Researcher: The target is a DUF7587 domain-containing protein from a Chloroflexaceae bacterium.

Target sequence: MAEQQNLVYRVMRADEHPQALVVGIRAKNPLRRVHPQRHVTHGNIEQDNWISTTRNLLWALSMQPLEGQPIYTINLDAVQSQVIDLTILTNTRGWNPRSRNLALRASEVLIDTHIPPEAIISIIPYQE

Starting binder: SPTPAEREAYLMEPRRKFRAVIAKYKAKRDDVAARRGELGDGEAERQMDALMDGESADVFALVKEYNAKVS

Modelled complex:
């Protein structure tokens, strides 16, 4: 049996799919560099340099928007920018409990700036 | 043994419960957003944070339930 690849999943936004298959996935604001803890609590309402993904496919499936956007499977070994795996407890050392809990529940992995299109290895379509 | 695609398809089976949670919190967020003028920005933000925390917890509880079933 082959070893499992270093995979994460992203619930795509309507403005990302399918263009990300050509140009990759870009942070909403690559120049606004914020602490990972800020992104965990404010990334849904602010624009910054982090791209959110999850280790947990079931989490991604549960968070799919009702509008039916797909989930991309991403191989982290093909990502060349900084990756911070928030499931590793030392990466959230010193965080307040709320932020740590949000990140842990989501199995969140943050990727700086850009995920290249070659890192996107499959698409899980929305199923009704 | 199942392929990655087959395993992913199996994990999609519990979607009705997940969609109910997401729909519940979307409706609550839409209500807060519609009342933002009367609530004021500070109170609307507090209510949005509480909804984020609640959604995170409710989704995680379902994830734990279904991970236990597929283990």
């Amino acid at each position: 049996m082959a070893e499992q690849q270093n995979l994460v999943y992203r619930v795509m936004r309507a403005d990302e799919h399918p263009q990300a298959l050509v140009v990759g996935i870009r942070a909403k604001n690559p120049l606004r560099r914020v602490h990972p803890q800020r992104h965990v609590t404010h990334g849904n309402i602010e624009q910054d340099n982090w791209i959110s993904t999850t280790r947990n496919l079931l989490w991604a499936l549960s968070m799919q928007p009702l509008e039916g956007q797909p989930i991309y499977t991403i191989n982290l070994d093909a990502v060349q920018s900084q990756v911070i795996d928030l499931t590793i407890l030392t990466n959230t050392r010193g965080w307040n409990p709320r932020s740590r809990n949000l990140a842990l529940r989501a199995s969140e992995v943050l990727i700086d700036t850009h995920i290249p299109p070659e890192a996107i290895i499959s698409i899980i379509p929305y199923q009704e | 043994s199942p392929t990655p695609a087959e395993r992913e398809a199996y994990l999609m089976e519990p979607r009705r419960k997940f969609r109910a949670v997401i729909a519940k919190y979307k409706a609550k967020r839409d209500d807060v957003a519609a009342r933002r003028g009367e609530l004021g920005d500070g109170e609307a933000e507090r209510q949005m944070d509480a909804l984020m925390d609640g959604e995170s917890a409710d989704v995680f509880a379902l994830v734990k339930e279904y991970n236990a079933k597929v283990s």

Modeller: All structures and binding effects here are model predictions, so experiments might show something different.

Researcher: Binder Pro14, in the first helix, has no stable contact with the target. Is p.Pro14Leu predicted to gain affinity?

Modeller: No, predicted affinity drops sharply, and the starting design remains the baseline. The mutant cannot be placed reliably on the target, so there are no contacts to explain the loss.

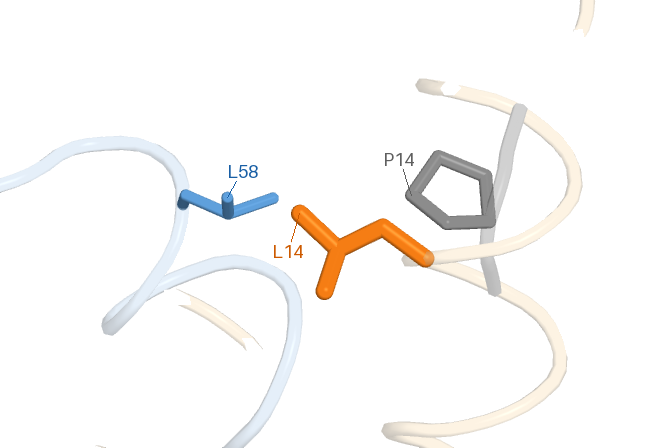
Binder p.Pro14Leu overlaid on the baseline pose, with the old side chain gray, the new one orange and target Leu58 blue. Throughout, dashed lines are the polar contacts of just the one model drawn; the discussion ignores those that don't recur across predictions.

Researcher: Binder Arg15 hydrogen-bonds to target Gln64 and rests against target Gln127. Is p.Arg15Ser tolerated without loss of predicted affinity?

Modeller: No, the computed loss is large, so Arg15 stays. No dependable binding arrangement emerges. Serine is probably too short to reach the partners that arginine finds.

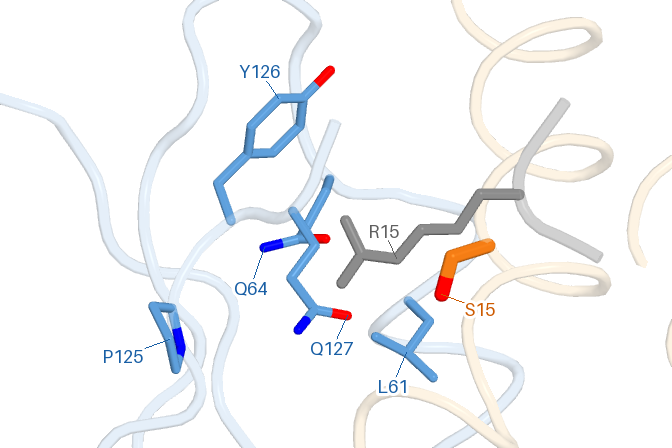
Binder p.Arg15Ser overlaid on the baseline pose, near target Gln64, Tyr126 and Gln127.

Researcher: In the second helix, binder Val59 sits against target Trp59 and Met63. What consequence does p.Val59Ile have?

Modeller: Predicted binding becomes weaker, and the baseline stands. The mutant's position on the target is uncertain. Isoleucine adds bulk while keeping valine's branch next to the backbone, a shape that may fit poorly here.

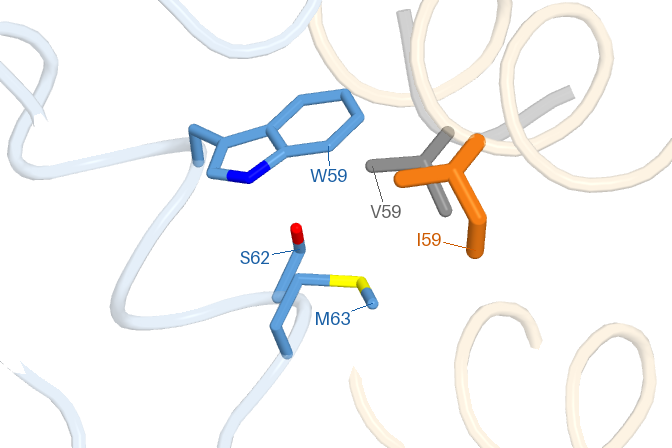
Binder p.Val59Ile with target Trp59, Ser62 and Met63.

Researcher: Further along that helix, binder Asn67 only grazes target Asn56 and Leu58. What is the verdict on p.Asn67Glu?

Modeller: Strongly beneficial in the predictions, and this mutant becomes the baseline. Glu67 hydrogen-bonds to Asn56 in a target loop. Glutamate's extra length probably brings an acceptor within reach of that amide.

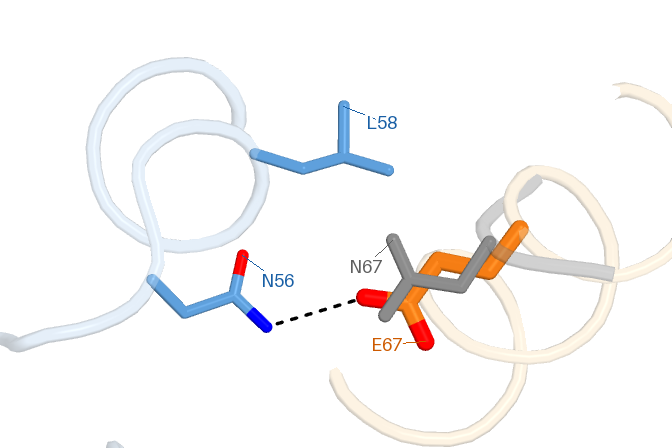
Binder p.Asn67Glu with target Asn56 and Leu58.

Researcher: On this baseline, binder Val59 still meets target Trp59 and Met63. How does p.Val59Lys alter recognition of the target?

Modeller: Predicted recognition improves, and the mutation is kept. Lys59 lies against target Trp59 and Ser62 and hydrogen-bonds to the Ser62 backbone, while binder Phe18 gains contact with target Leu61. Unlike isoleucine, lysine is unbranched and flexible, which may let its carbon chain follow the aromatic ring while its amine reaches a carbonyl.

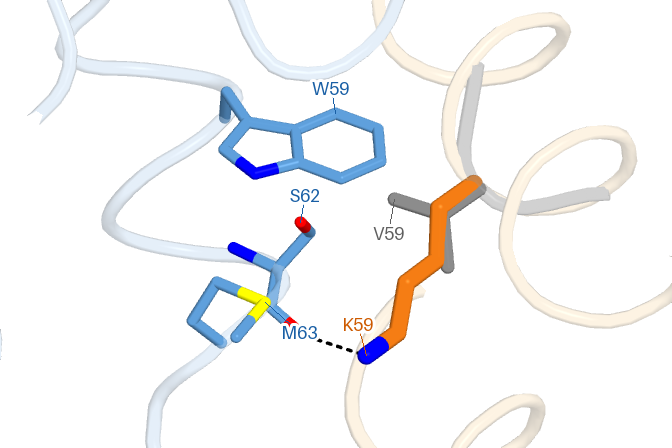
Binder p.Val59Lys with target Trp59, Ser62 and Met63.

Researcher: Binder Met12, in the first helix, brushes target Glu128, and binder Phe60, in the second, leans on target Arg105. Is binding expected to be better with p.Met12Phe and p.Phe60Tyr together?

Modeller: No, it is predicted to be about the same, and neither is kept. Phe12 finds no lasting contact, and Tyr60 stays against target Arg105. Neither the new ring at 12 nor the hydroxyl at 60 appears to gain a partner.

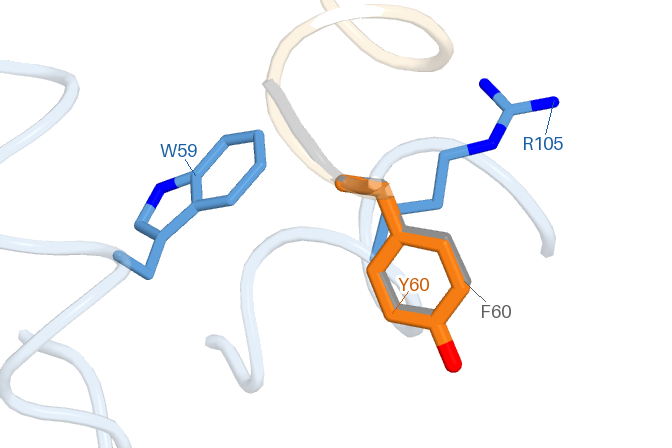
Binder p.Phe60Tyr with target Trp59 and Arg105.

Researcher: In the first helix, binder Pro14 still lacks a steady partner, while binder Ile22 touches target Leu66. Does p.Pro14Leu with p.Ile22Lys give a predicted gain of affinity?

Modeller: Yes, computed affinity improves, and both join the baseline. Leu14 settles against target Leu58 and Lys22 keeps the contact with target Leu66, although binder Glu67 loses its hydrogen bond to target Asn56.

Leucine offers a nonpolar surface and generally suits a helix better than proline. Yet the same mutation fares very badly alone in the starting design, so its effect may depend on Lys22 or on the mutations already adopted. Neither member of this pair can take the credit separately.

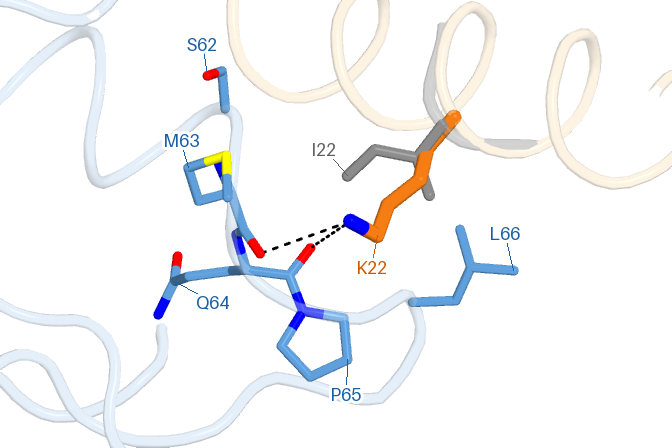
Binder p.Ile22Lys with target Met63, Gln64, Pro65 and Leu66.

Researcher: Binder Val70, at the end of the second helix, makes no consistent target contact. Is p.Val70Leu tolerated?

Modeller: Yes, and predicted affinity even improves, so it is carried forward. Leu70 reaches target Leu58, binder Tyr66 eases away from that residue, and the bond from binder Glu67 to target Asn56 returns. The longer side chain probably covers nonpolar surface that valine cannot reach.

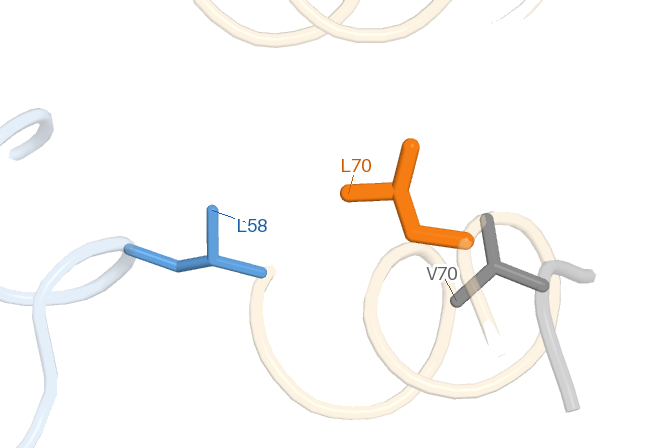
Binder p.Val70Leu with target Leu58.

Researcher: Binder Phe18 nestles against target Leu61 and Ser62. What does p.Phe18Tyr do to binding?

Modeller: Modelled binding weakens, so Phe18 stays. Tyr18 contacts target Ser62 and Met63, leaving Leu61. Binder Leu11 and Arg15 pick up contacts with target Leu61, and binder Leu14 with target Ser62. However, binder Asp49 loses its packing and salt bridge with target Arg98, and binder Lys59 no longer lies against Ser62. Accommodating the hydroxyl may shift the binder at the second helix's expense.

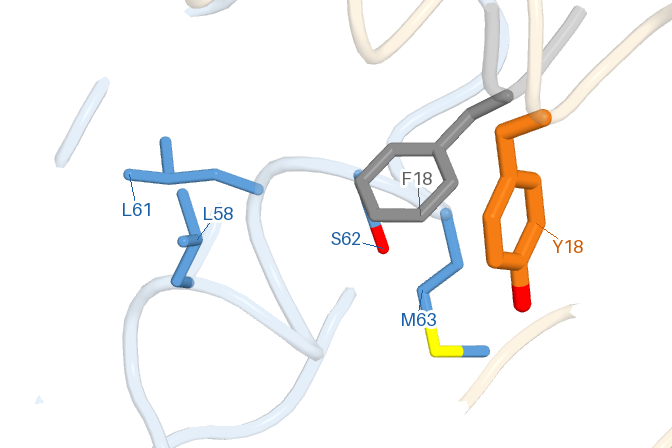
Binder p.Phe18Tyr with target Leu58, Leu61, Ser62 and Met63.

Researcher: Binder Phe60 rests on target Arg105. What is the verdict on p.Phe60Trp?

Modeller: Neutral in the predictions, leaving the baseline as it is. Trp60 rests on the same arginine, and its larger ring apparently finds nothing more to grip.

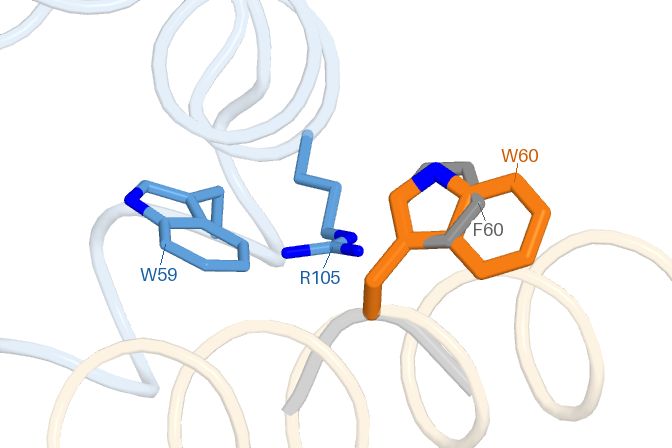
Binder p.Phe60Trp with target Trp59 and Arg105.

Researcher: In the second helix, binder Ser56 hydrogen-bonds to target Arg105, and binder Tyr66 skims target Leu58. How do p.Ser56Ala and p.Tyr66Glu together alter recognition?

Modeller: Predicted recognition worsens greatly, and neither is adopted. Ala56 only grazes target Trp59, Leu102 and Arg105, and Glu66 remains at the fringe of target Leu58. Binder Leu14 and Leu70 lose their hold on Leu58, though binder Arg19 gains a hydrogen bond to target Tyr126. The missing serine hydroxyl, a new charge beside a nonpolar patch, or both could be responsible.

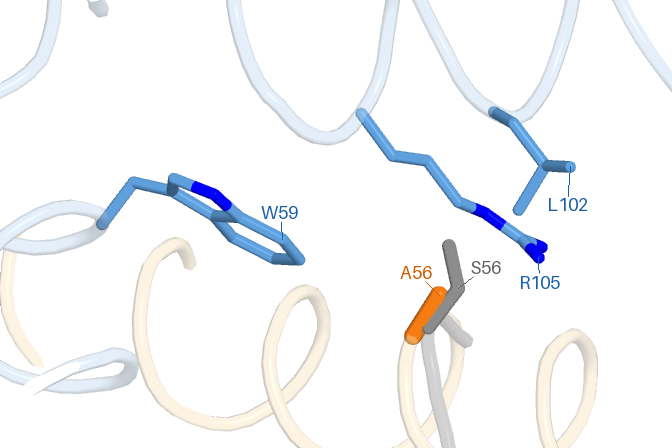
Binder p.Ser56Ala with target Trp59, Leu102 and Arg105.

Researcher: With p.Phe60Asp, the binder ring lying against target Arg105 becomes a short acid. Is the binder predicted to bind better?

Modeller: No, computed binding is about the same, and Phe60 is retained. Asp60 still touches target Arg105, and binder Lys22 gains contact with target Pro65. Despite the opposite charges, no salt bridge appears at position 60. This contact seems to demand little of the side chain.

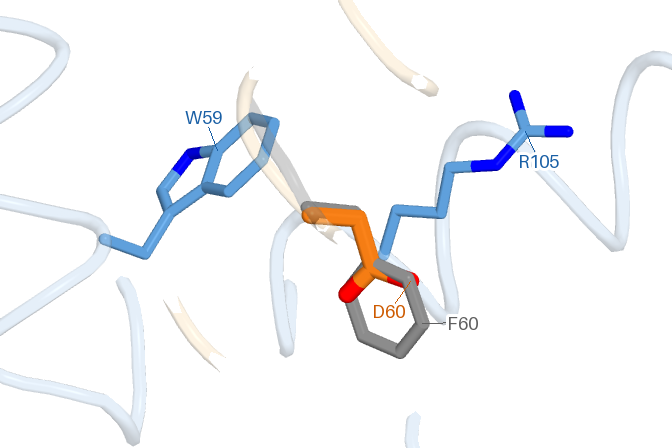
Binder p.Phe60Asp with target Trp59 and Arg105.

Researcher: Binder Leu14 meets target Leu58, and binder Phe18 meets target Leu61 and Ser62. Do p.Leu14Ala and p.Phe18Leu together raise predicted affinity?

Modeller: No, they reduce computed affinity, and the baseline holds. Ala14 hardly reaches target Leu58, and Leu18 keeps only target Ser62. Binder Met52 loses target Thr41, while binder Arg19 gains contacts with target Tyr126 and the Gln127 backbone. Smaller side chains probably leave the target's leucines less covered, but each mutation's share is unknown.

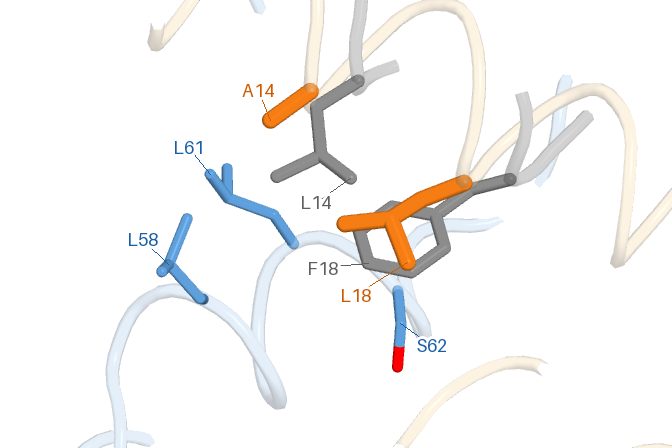
Binder p.Leu14Ala and p.Phe18Leu with target Leu58, Leu61 and Ser62.

Researcher: Binder Arg19 lies against Leu66 in a target loop. Is p.Arg19Leu tolerated?

Modeller: Yes, with predicted affinity essentially unchanged, and it is not carried forward. Leu19 keeps that contact, suggesting that a carbon chain suffices. Elsewhere, binder Leu14 gains target Ser62, and binder Arg15 hydrogen-bonds to target Gln64 and the Leu61 backbone. Binder Phe18 loses target Leu61, and binder Asp49 loses target Arg98, so the changes may offset each other.

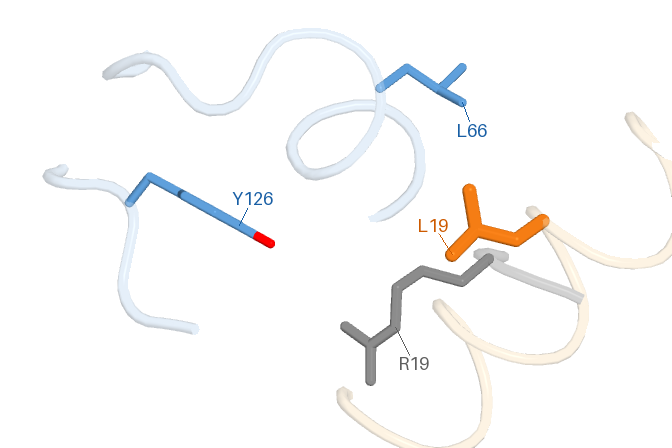
Binder p.Arg19Leu with target Leu66 and Tyr126.

Researcher: Binder Met52, in the second helix, contacts target Thr41 and Leu102. What consequence does p.Met52Gln have?

Modeller: None of note for predicted binding, so Met52 stays. Gln52 keeps target Leu102 and hydrogen-bonds to target Arg98 and the Thr41 backbone. The backbone of binder Asp49 also bonds to Arg98. The new bonds may only repay the cost of stripping water from polar groups.

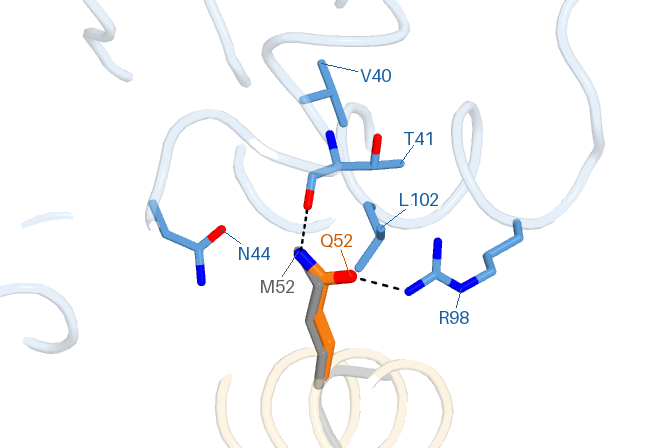
Binder p.Met52Gln with target Thr41, Arg98 and Leu102.

Researcher: Binder Val63, on the same helix, fits against target Leu58 and Trp59. What is the verdict on p.Val63Ala?

Modeller: Detrimental in the predictions, so Val63 stays. Ala63 only brushes target Leu58 and loses target Trp59. Its methyl group probably leaves a gap against this nonpolar surface.

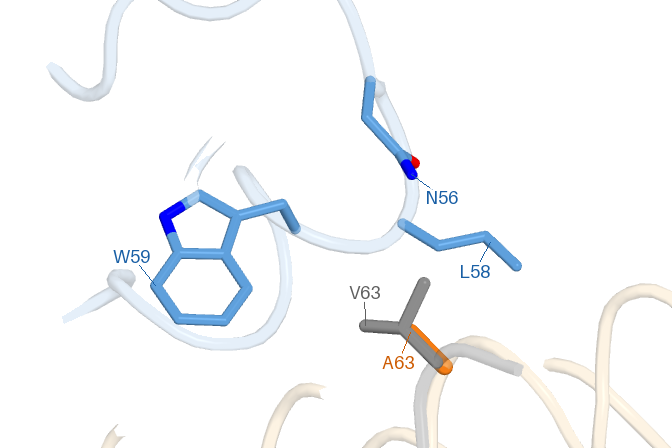
Binder p.Val63Ala with target Asn56, Leu58 and Trp59.

Researcher: Which design ranks highest overall?

Modeller: The one carrying p.Pro14Leu, p.Ile22Lys, p.Val59Lys, p.Asn67Glu and p.Val70Leu. It is predicted to bind far better than the start, with a confidently modelled interface.

Final binder: SPTPAEREAYLMELRRKFRAVKAKYKAKRDDVAARRGELGDGEAERQMDALMDGESADKFALVKEYEAKLS

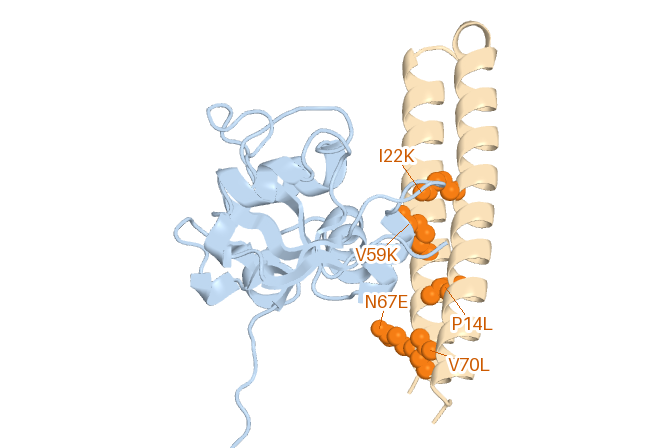
The whole final complex, with the target pale blue, the binder pale orange and the side chains that differ from the start as orange spheres.

Researcher: What does this target want from a binder?

Modeller: The predictions favor nonpolar cover for the target helix bearing Leu58, Trp59 and Leu61, supplied by binder Leu14, Phe18, Val63 and Leu70. Support for Leu14 comes only from combined mutations. They also favor polar side chains with reach: binder Glu67 for target Asn56, and binder Lys59 for target Trp59 and Ser62. In the final model, binder Lys22 bonds to the target Gln64 backbone and binder Ser56 to target Arg105, while binder Asp49 and Asp53 form salt bridges with target Arg98, though none of these is tested alone.

Binder positions 19, 52 and 60 accept the alternatives tried without predicted gain. The predictions argue against serine at binder position 15, tyrosine at 18, isoleucine at 59 and alanine at 63. They also disfavor shrinking 14 and 18 together, or pairing alanine at 56 with glutamate at 66.